# A minibinder against a DUF1805 domain-containing protein

The surface that the binder covers on this DUF1805 domain-containing protein consists mostly of β-strands rich in aromatic and aliphatic side chains, along with some loop and helix residues. The binder is a helical miniprotein of 80 residues.

Target sequence: MIDLKAIDIEGHIFFSALFELPKTTLIYVGNNKGYIMCSTLDIGQLNEKLEDSNVIAGIAVEVKTVDQLLEASLEAITYEAEELGIKKGMIGREALLKMV

Starting binder: NMSDAERAEMAKRIRKFIKIMIPMLKIIKKILKLLGLLSKRTEKIIDDILDEAEKLDKADDLSDSELINKFNSFMKKVNQ

Predicted starting complex, target first:
């Protein structure tokens, strides 16, 4: 199952995606600057790979829906996200608003 | 029961969404590849969505009603 939607947060448009894959669900919300996503299997390896790509990103765990991702505390953030004022523990919705 | 003005506004929003959707799907494909989760089936699904979105983005000759109908049909297929 794939679910693609536009979402509006305080007048700003983000792209949301949910992909149900055989072993996991990919959940993503982002724009042209950065994104938040669910963790897959190894949050440390995922965050390291995203930092190597110099992306503004945050990762939450144990989320099953886009709404849950928006309200989850971010467990890992990339270096580029930190430079934007995004912090570990920040709620996903608030982190997205730092990307506008 | 939409007015012509409401239809035009909806068509404008659809065109903006298509333009956002295209690069974001390309980013998602890269993420799935990075995570080792990009199967041949998933890649084909994403590429088919991208192909159709790019066709809608380039379709300059559609009325607002035609665009809305084609987009709604497209999104139903995507989100099934």
């Amino acid at each position: 199952m794939i679910d693609l939607k536009a979402i509006d947060i305080e007048g700003h448009i983000f792209f949301s995606a949910l992909f149900e894959l055989p072993k996991t669900t990919l959940i993503y919300v982002g724009n042209n600057k950065g994104y938040i996503m669910c963790s897959t299997l190894d949050i440390g390896q995922l965050n390291e790979k995203l930092e190597d790509s110099n992306v503004i990103a945050g990762i939450a765990v144990e989320v099953k829906t886009v709404d849950q991702l928006l309200e989850a505390s971010l467990e890992a953030i990339t270096y580029e996200a930190e430079e934007l004022g995004i912090k570990k523990g920040m709620i996903g919705r608030e982190a997205l608003l730092k990307m506008v | 029961n939409m007015s012509d003005a409401e239809r035009a506004e909806m068509a404008k929003r659809i065109r903006k969404f298509i333009k956002i959707m295209i690069p974001m799907l390309k980013i998602i494909k890269k993420i799935l590849k990075l995570l080792g989760l990009l199967s041949k089936r998933t890649e084909k699904i994403i590429d088919d969505i991208l192909d159709e979105a790019e066709k809608l983005d380039k379709a300059d000759d559609l009325s607002d009603s035609e665009l809305i109908n084609k987009f709604n049909s497209f999104m139903k297929k995507v989100n099934q």

All complexes here are computed models, and the binding outcomes are predictions drawn from them rather than measurements. Each step makes one substitution in the reference, the best binder so far, which is initially the starting design.

## 1. Met21→Leu

Binder Met21, in helix 1, rests against target Phe15. In the prediction, leucine appears detrimental to binding. It still reaches target Phe15, but binder Ile31 loses contact with target Tyr28, suggesting that the branched side chain shifts how the helix sits. Methionine stays.

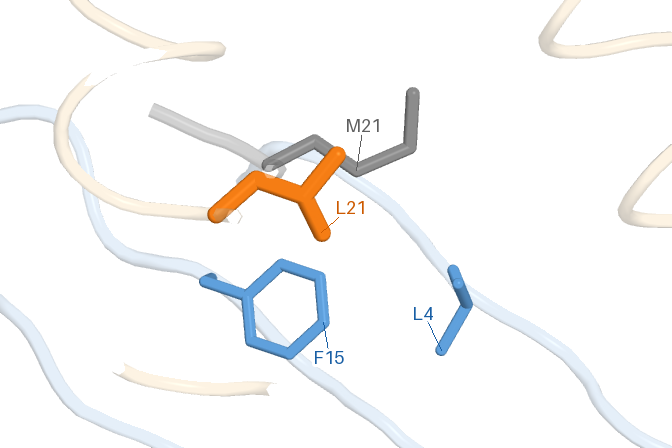
Met21→Leu beside target Leu4 and Phe15, with the old side chain in gray, the new one in orange and target residues in blue. Throughout, dashed lines are the polar contacts of just the one model drawn; some don't hold up in repeat predictions, and the text doesn't count them.

## 2. Met24→Trp

Binder Met24, in helix 1, touches target Phe15, Tyr28, Gly30 and Asn31. We'd expect the tryptophan variant to bind far more weakly than the reference, and it is dropped. The contacts with target Gly30 and Asn31 disappear, and binder Ile31 loses target Met37. The rigid indole is probably too bulky for this site.

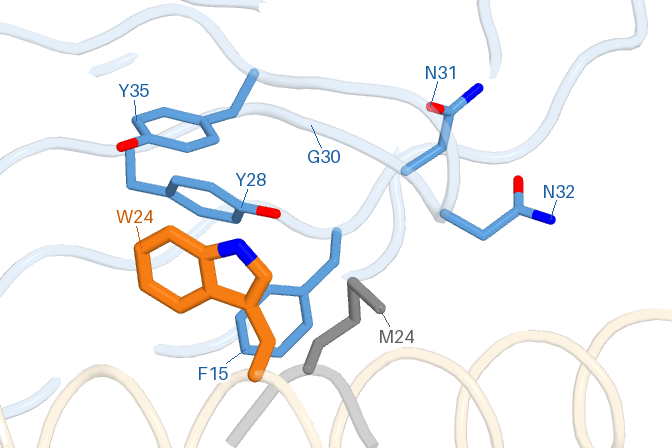
Met24→Trp among target Phe15, Tyr28, Gly30 and Asn31.

## 3. Met24→Pro

Proline replaces the same methionine, which spans target Phe15, Tyr28, Gly30 and Asn31. The predicted effect on complex formation is negligible, so the reference stands. Proline keeps only target Phe15 and Tyr28, while binder Ile28 gains target Leu26. Tryptophan keeps the same partners, so its penalty more likely reflects bulk than the missing contacts at this position.

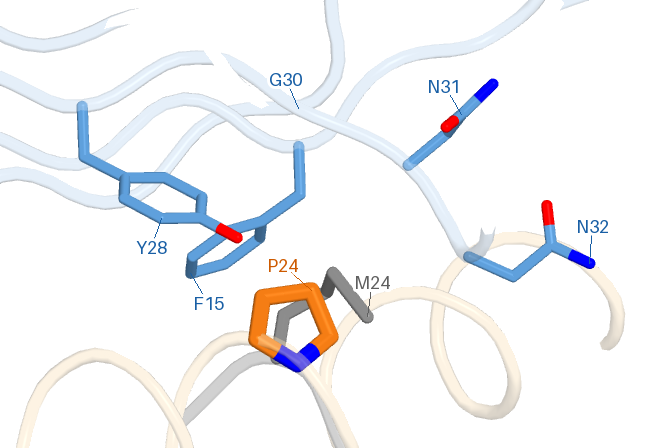
Met24→Pro with target Phe15, Tyr28, Gly30 and Asn31.

## 4. Leu37→Lys

Binder Leu37 sits in the loop after helix 1, against target Leu21. Lysine makes predicted binding about the same and is not kept. It touches target Thr24 instead, and the exchange of partners may roughly balance out.

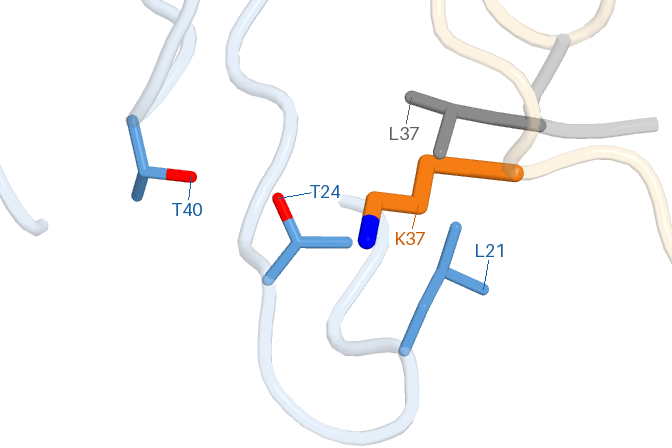
Leu37→Lys near target Leu21, Thr24 and Thr40.

## 5. Ile20→Ala

Binder Ile20, in helix 1, meets target Ile13. Shortening it to alanine appears inconsequential for modelled binding. Alanine has no steady partner, and binder Leu25 loses target Phe15, so these hydrophobic contacts seem to contribute little. The reference retains isoleucine.

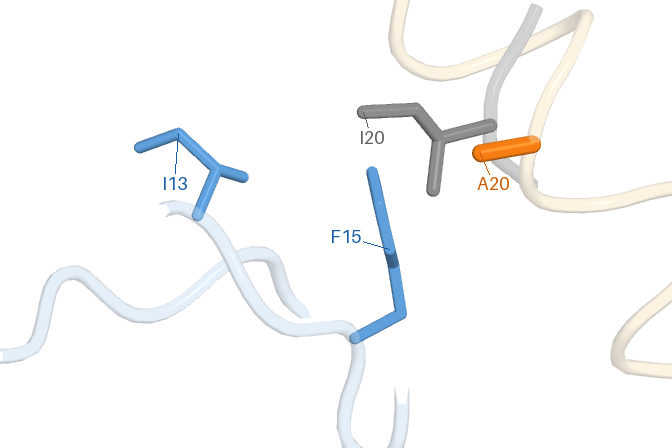
Ile20→Ala beside target Ile13 and Phe15.

## 6. Met24→Tyr

Tyrosine takes the place of binder Met24 against target Phe15, Tyr28, Gly30 and Asn31. We'd expect much weaker binding than the reference's, so methionine stays.

Tyrosine hydrogen-bonds to the backbone of target Phe15 and Tyr28 and reaches target Ala17. Other contacts form nearby, but binder Phe17, Leu25 and Ile31 lose target Lys5, Phe15 and Met37, respectively. Fitting the ring against the strands may disturb more than the new hydrogen bonds repay.

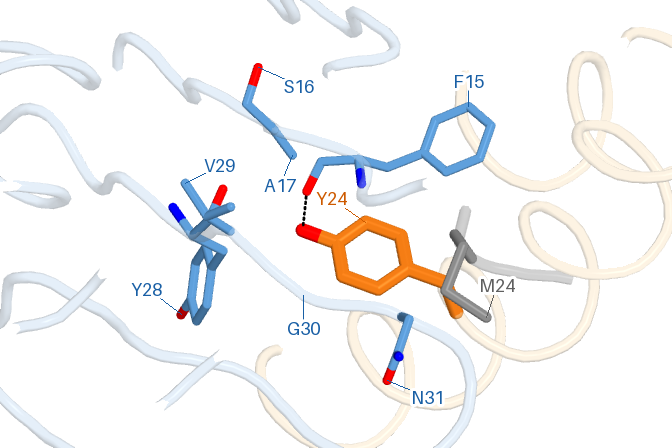
Met24→Tyr among target Phe15, Ala17, Tyr28, Gly30 and Asn31.

## 7. Leu37→Gly

Glycine removes the binder loop side chain that touches target Leu21. The computed consequence for complex formation is no real difference, and leucine stays. Glycine only grazes target Leu21 and Thr24, while binder Leu32 picks up target Leu21 and binder Ile31 gains target Leu26. These neighbours may compensate.

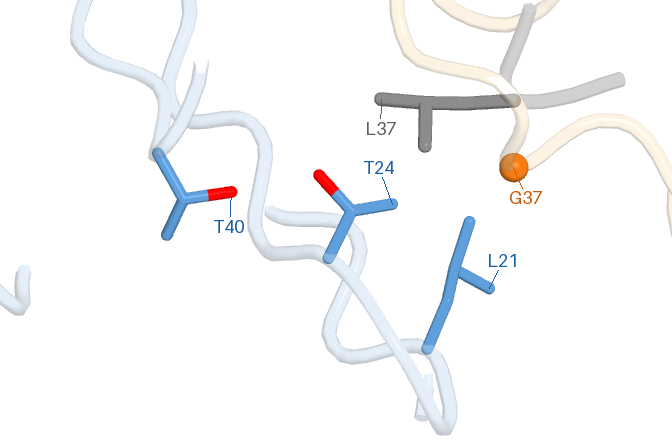
Leu37→Gly near target Leu21, Thr24 and Thr40.

## 8. Met24→Lys

Binder Met24, in contact with target Phe15, Tyr28, Gly30 and Asn31, becomes lysine. This leaves predicted binding essentially unchanged and is not carried forward. Lysine lies along target Phe15, Tyr28 and Asn31 and hydrogen-bonds to the backbone of the last, although binder Ile20 and Ile31 lose target Ile13 and Tyr28, respectively. Its slender, flexible chain plausibly mimics methionine.

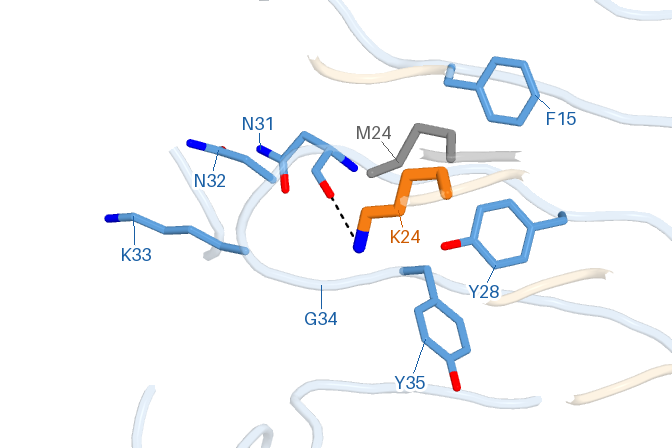
Met24→Lys with target Phe15, Tyr28, Asn31 and Tyr35.

## 9. Ile27→Glu

Binder Ile27, in helix 1, leans on target Tyr28 and Tyr35. Glutamate appears beneficial to predicted binding, and this variant becomes the reference. It gives up target Tyr28 but stays against target Tyr35 and hydrogen-bonds to it; binder Met24 now touches that tyrosine too. A carboxylate is a good acceptor for a tyrosine hydroxyl, which likely explains the gain.

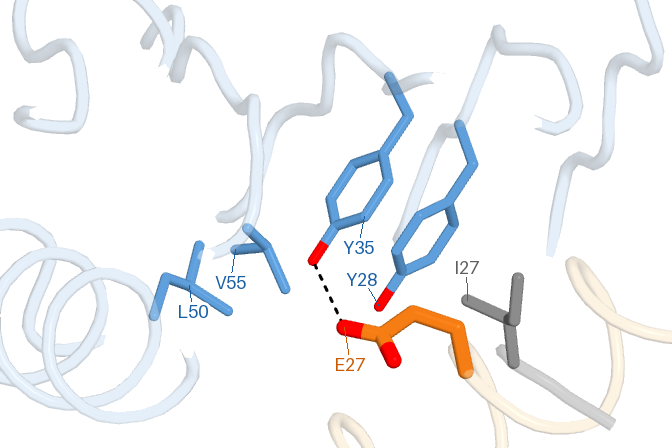
Ile27→Glu beside target Tyr28, Tyr35, Leu50 and Val55.

## 10. Leu32→Tyr

Binder Leu32, late in helix 1, touches target Leu26. For the tyrosine variant, we'd expect weaker binding than the reference's, so leucine stays. The ring adds target Leu21 and Thr24, but binder Leu37 trades the first of these for the second. Farther away, binder Arg13 loses target Ile13 and binder Met24 loses target Tyr35. The larger residue may gain local contacts by unsettling the rest of the helix.

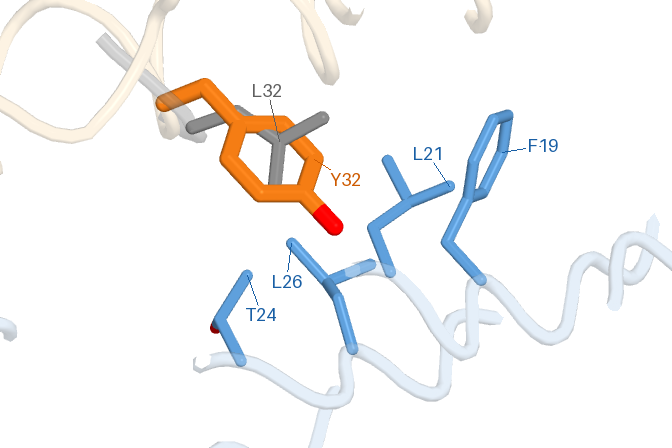
Leu32→Tyr among target Phe19, Leu21, Thr24 and Leu26.

## 11. Glu52→Asp

Binder Glu52, in helix 2, has no lasting contact with the target. Aspartate brings no appreciable change in predicted complex formation and is not kept. It also lacks a partner, and shortening a side chain outside the interface while preserving its charge presumably alters little.

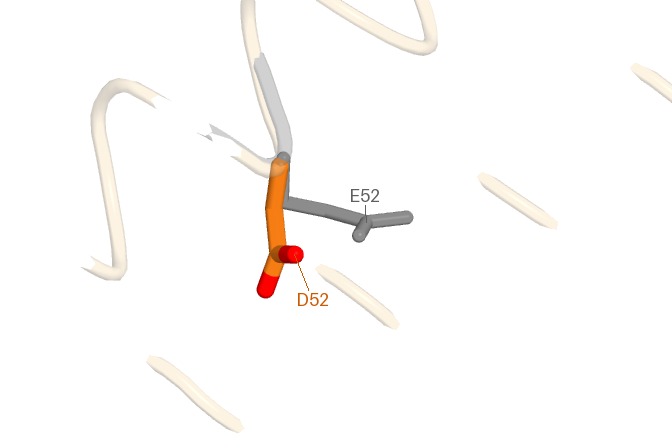
Glu52→Asp, with no target residue close enough to be drawn.

## 12. Met24→Tyr

With Glu27 in the binder, its Met24 touches target Phe15, Gly30, Asn31 and Tyr35. Tyrosine in this setting makes predicted binding far weaker and is dropped. It hydrogen-bonds to the backbone of target Phe15, Ala17 and Tyr28, yet binder Arg13, Phe17 and Leu25 lose target Ile13, Lys5 and Phe15, respectively. As in step 6, the new contacts apparently cannot offset the cost of housing an aromatic ring.

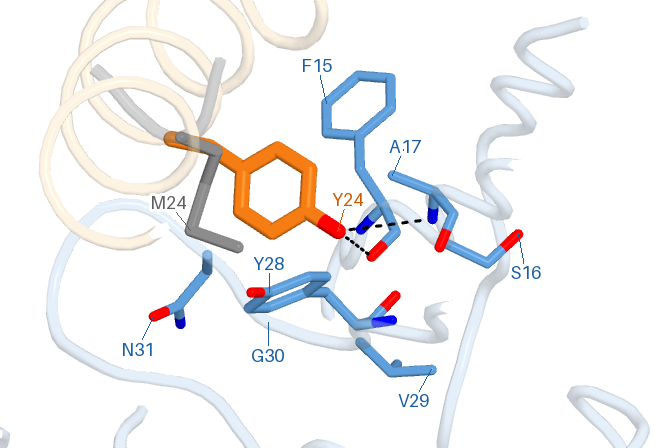
Met24→Tyr with target Phe15, Ala17, Tyr28, Gly30 and Asn31.

## 13. Ile46→Thr

Binder Ile46, in helix 2, lies against target Phe19. Threonine appears to matter little for computed binding, and the reference stands. It only brushes the ring, but binder Leu32 and Thr42 now touch it, perhaps making up the difference.

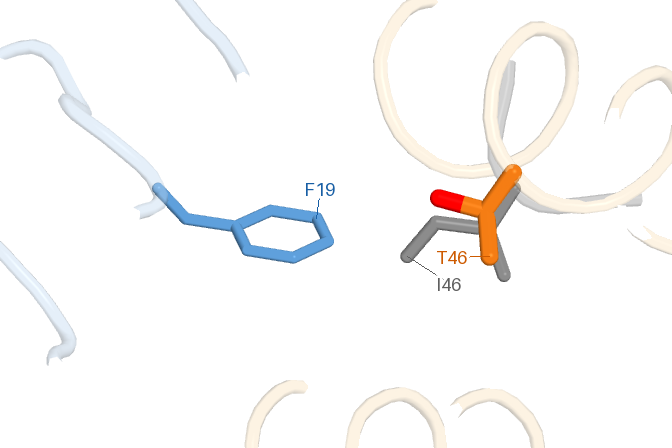
Ile46→Thr beside target Phe19.

## 14. Ile28→Leu

Binder Ile28, in helix 1, contacts target Phe19 and Tyr28. We'd expect the leucine variant to bind more strongly than the reference, which it replaces.

Leucine keeps the same partners. The backbone of binder Met24 gains a hydrogen bond to target Tyr28, while binder Met24 loses target Tyr35 and binder Leu32 loses target Leu26. Moving the side-chain branch away from the backbone may let the helix settle better against the aromatic rings, and leucine is also the better helix former.

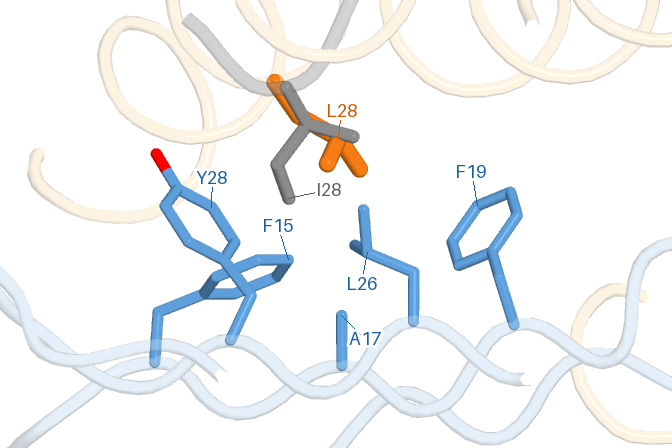
Ile28→Leu among target Phe15, Phe19, Leu26 and Tyr28.

## 15. Phe17→Leu

Binder Phe17, in helix 1, covers target Lys5, Ala6, Ile13 and Phe15. With leucine, the predicted consequence for complex formation is a loss. It no longer reaches target Lys5, although binder Ile20 gains target Phe14 and Phe15. The broad, flat ring probably covers this patch better, and phenylalanine stays.

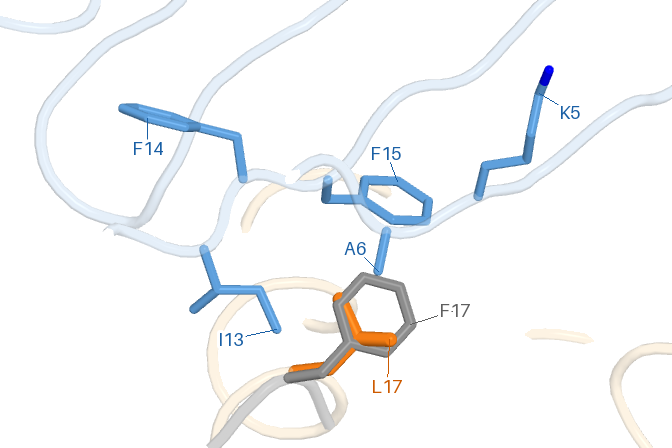
Phe17→Leu with target Lys5, Ala6, Ile13 and Phe15.

## 16. Ile45→Val

Binder Ile45, in helix 2, touches target Ile2. Valine makes modelled binding essentially no different and is not adopted. The contact survives, so isoleucine's extra carbon seems dispensable.

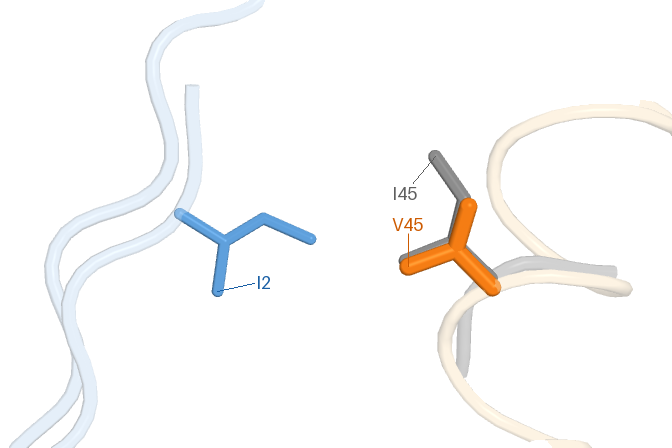
Ile45→Val beside target Ile2.

## 17. Met24→Ile

Binder Met24 now contacts target Phe15, Tyr28, Gly30 and Asn31, and its backbone hydrogen-bonds to that tyrosine. Isoleucine appears highly detrimental to predicted binding and is dropped. The hydrogen bond and the contact with target Gly30 vanish, and binder Ile31 loses target Tyr28. Isoleucine is close to methionine in size, so branching next to the backbone is the likely problem.

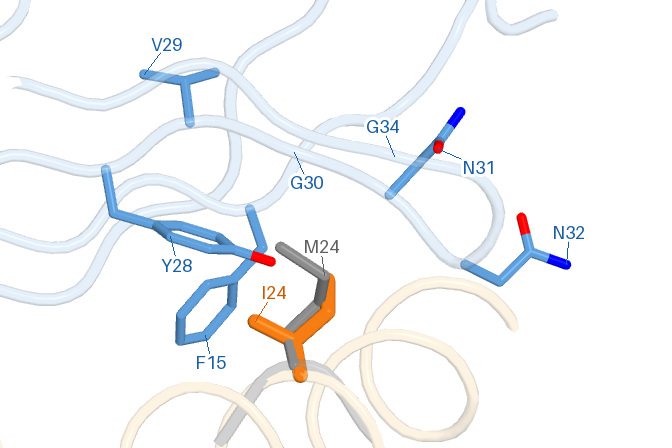
Met24→Ile among target Phe15, Tyr28, Gly30 and Asn31.

## 18. Leu28→Phe

Binder Leu28 rests on target Phe19 and Tyr28. For the phenylalanine variant, we'd expect binding to be weaker than the reference's, so leucine remains. The ring keeps those partners, and both it and binder Leu32 gain target Leu26. The contacts alone do not explain the loss.

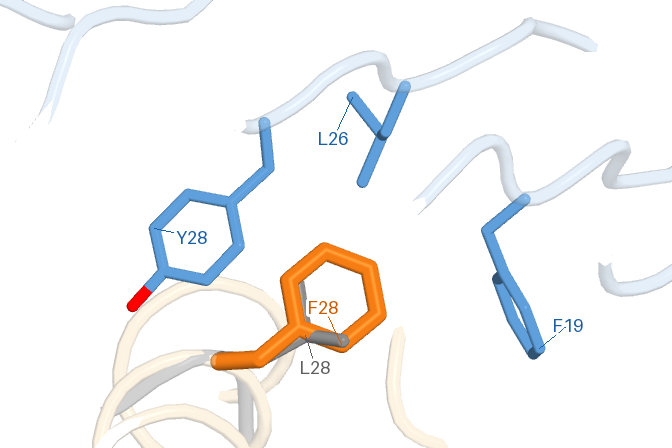
Leu28→Phe beside target Phe19, Leu26 and Tyr28.

## 19. Met24→Asn

Asparagine replaces binder Met24 in its site against target Phe15, Tyr28, Gly30 and Asn31. The predicted result for complex formation is a gain, and this variant becomes the reference.

Asparagine touches target Phe15, Tyr28 and Gly30, and hydrogen-bonds to target Tyr28 and the backbone of target Asn31. Binder Leu28 shifts from target Phe19 to Phe15, binder Leu32 takes up target Phe19, and binder Leu25 gains target Leu4. A compact amide probably satisfies the polar groups here without crowding them.

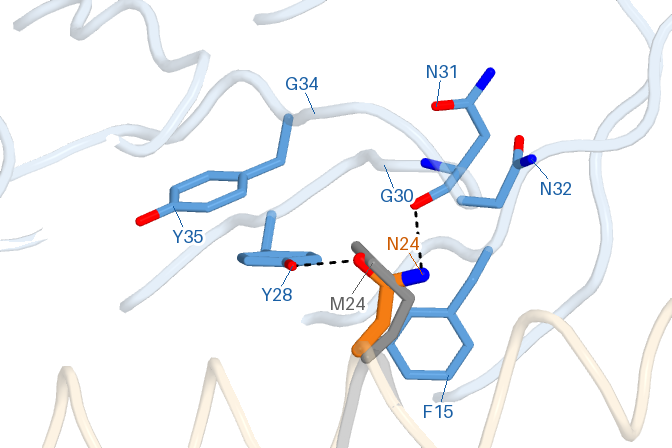
Met24→Asn with target Phe15, Tyr28, Gly30 and Asn31.

## The final design

The best design carries Ile27→Glu, Ile28→Leu and Met24→Asn. It is predicted to bind far better than the starting binder, and its interface is modelled with confidence.

Final binder: NMSDAERAEMAKRIRKFIKIMIPNLKELKKILKLLGLLSKRTEKIIDDILDEAEKLDKADDLSDSELINKFNSFMKKVNQ

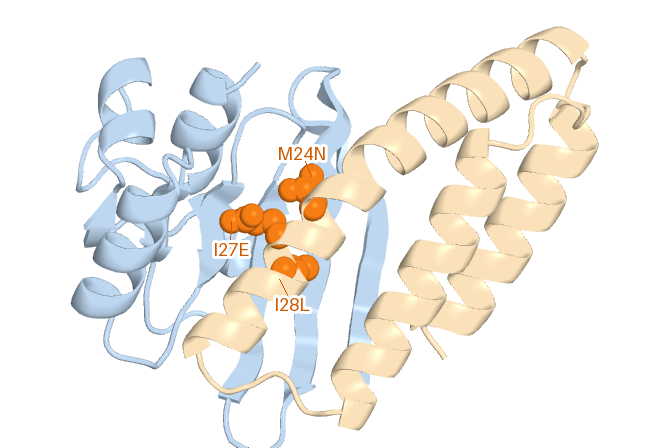
The whole final complex, with the target in pale blue, the binder in pale orange and the side chains of binder Asn24, Glu27 and Leu28 as orange spheres.

## What this target wants from a binder

The predictions favor a largely hydrophobic helix 1 laid across the target's strands, with polar residues where they find hydrogen-bond partners. Binder position 24 is the most sensitive of those tried. Asparagine does best, bonding to target Tyr28 and the backbone of target Asn31, while lysine and proline roughly match methionine. At binder position 27, glutamate paired with target Tyr35 is preferred to isoleucine.

Around these, the models favor phenylalanine at binder position 17 over target Lys5, Ala6, Ile13 and Phe15, and flexible methionine at 21 against target Phe15. Leucine suits binder position 28, beside target Phe15 and Tyr28, and position 32, beside target Phe19 and Leu26. Binder positions 20, 37, 45, 46 and 52 tolerate the individual substitutions tried.

The predictions argue most strongly against tryptophan, tyrosine or isoleucine at binder position 24, and also against leucine at 17 or 21, phenylalanine at 28 and tyrosine at 32. On this surface, a side chain's fit seems to matter more than how many target residues it reaches.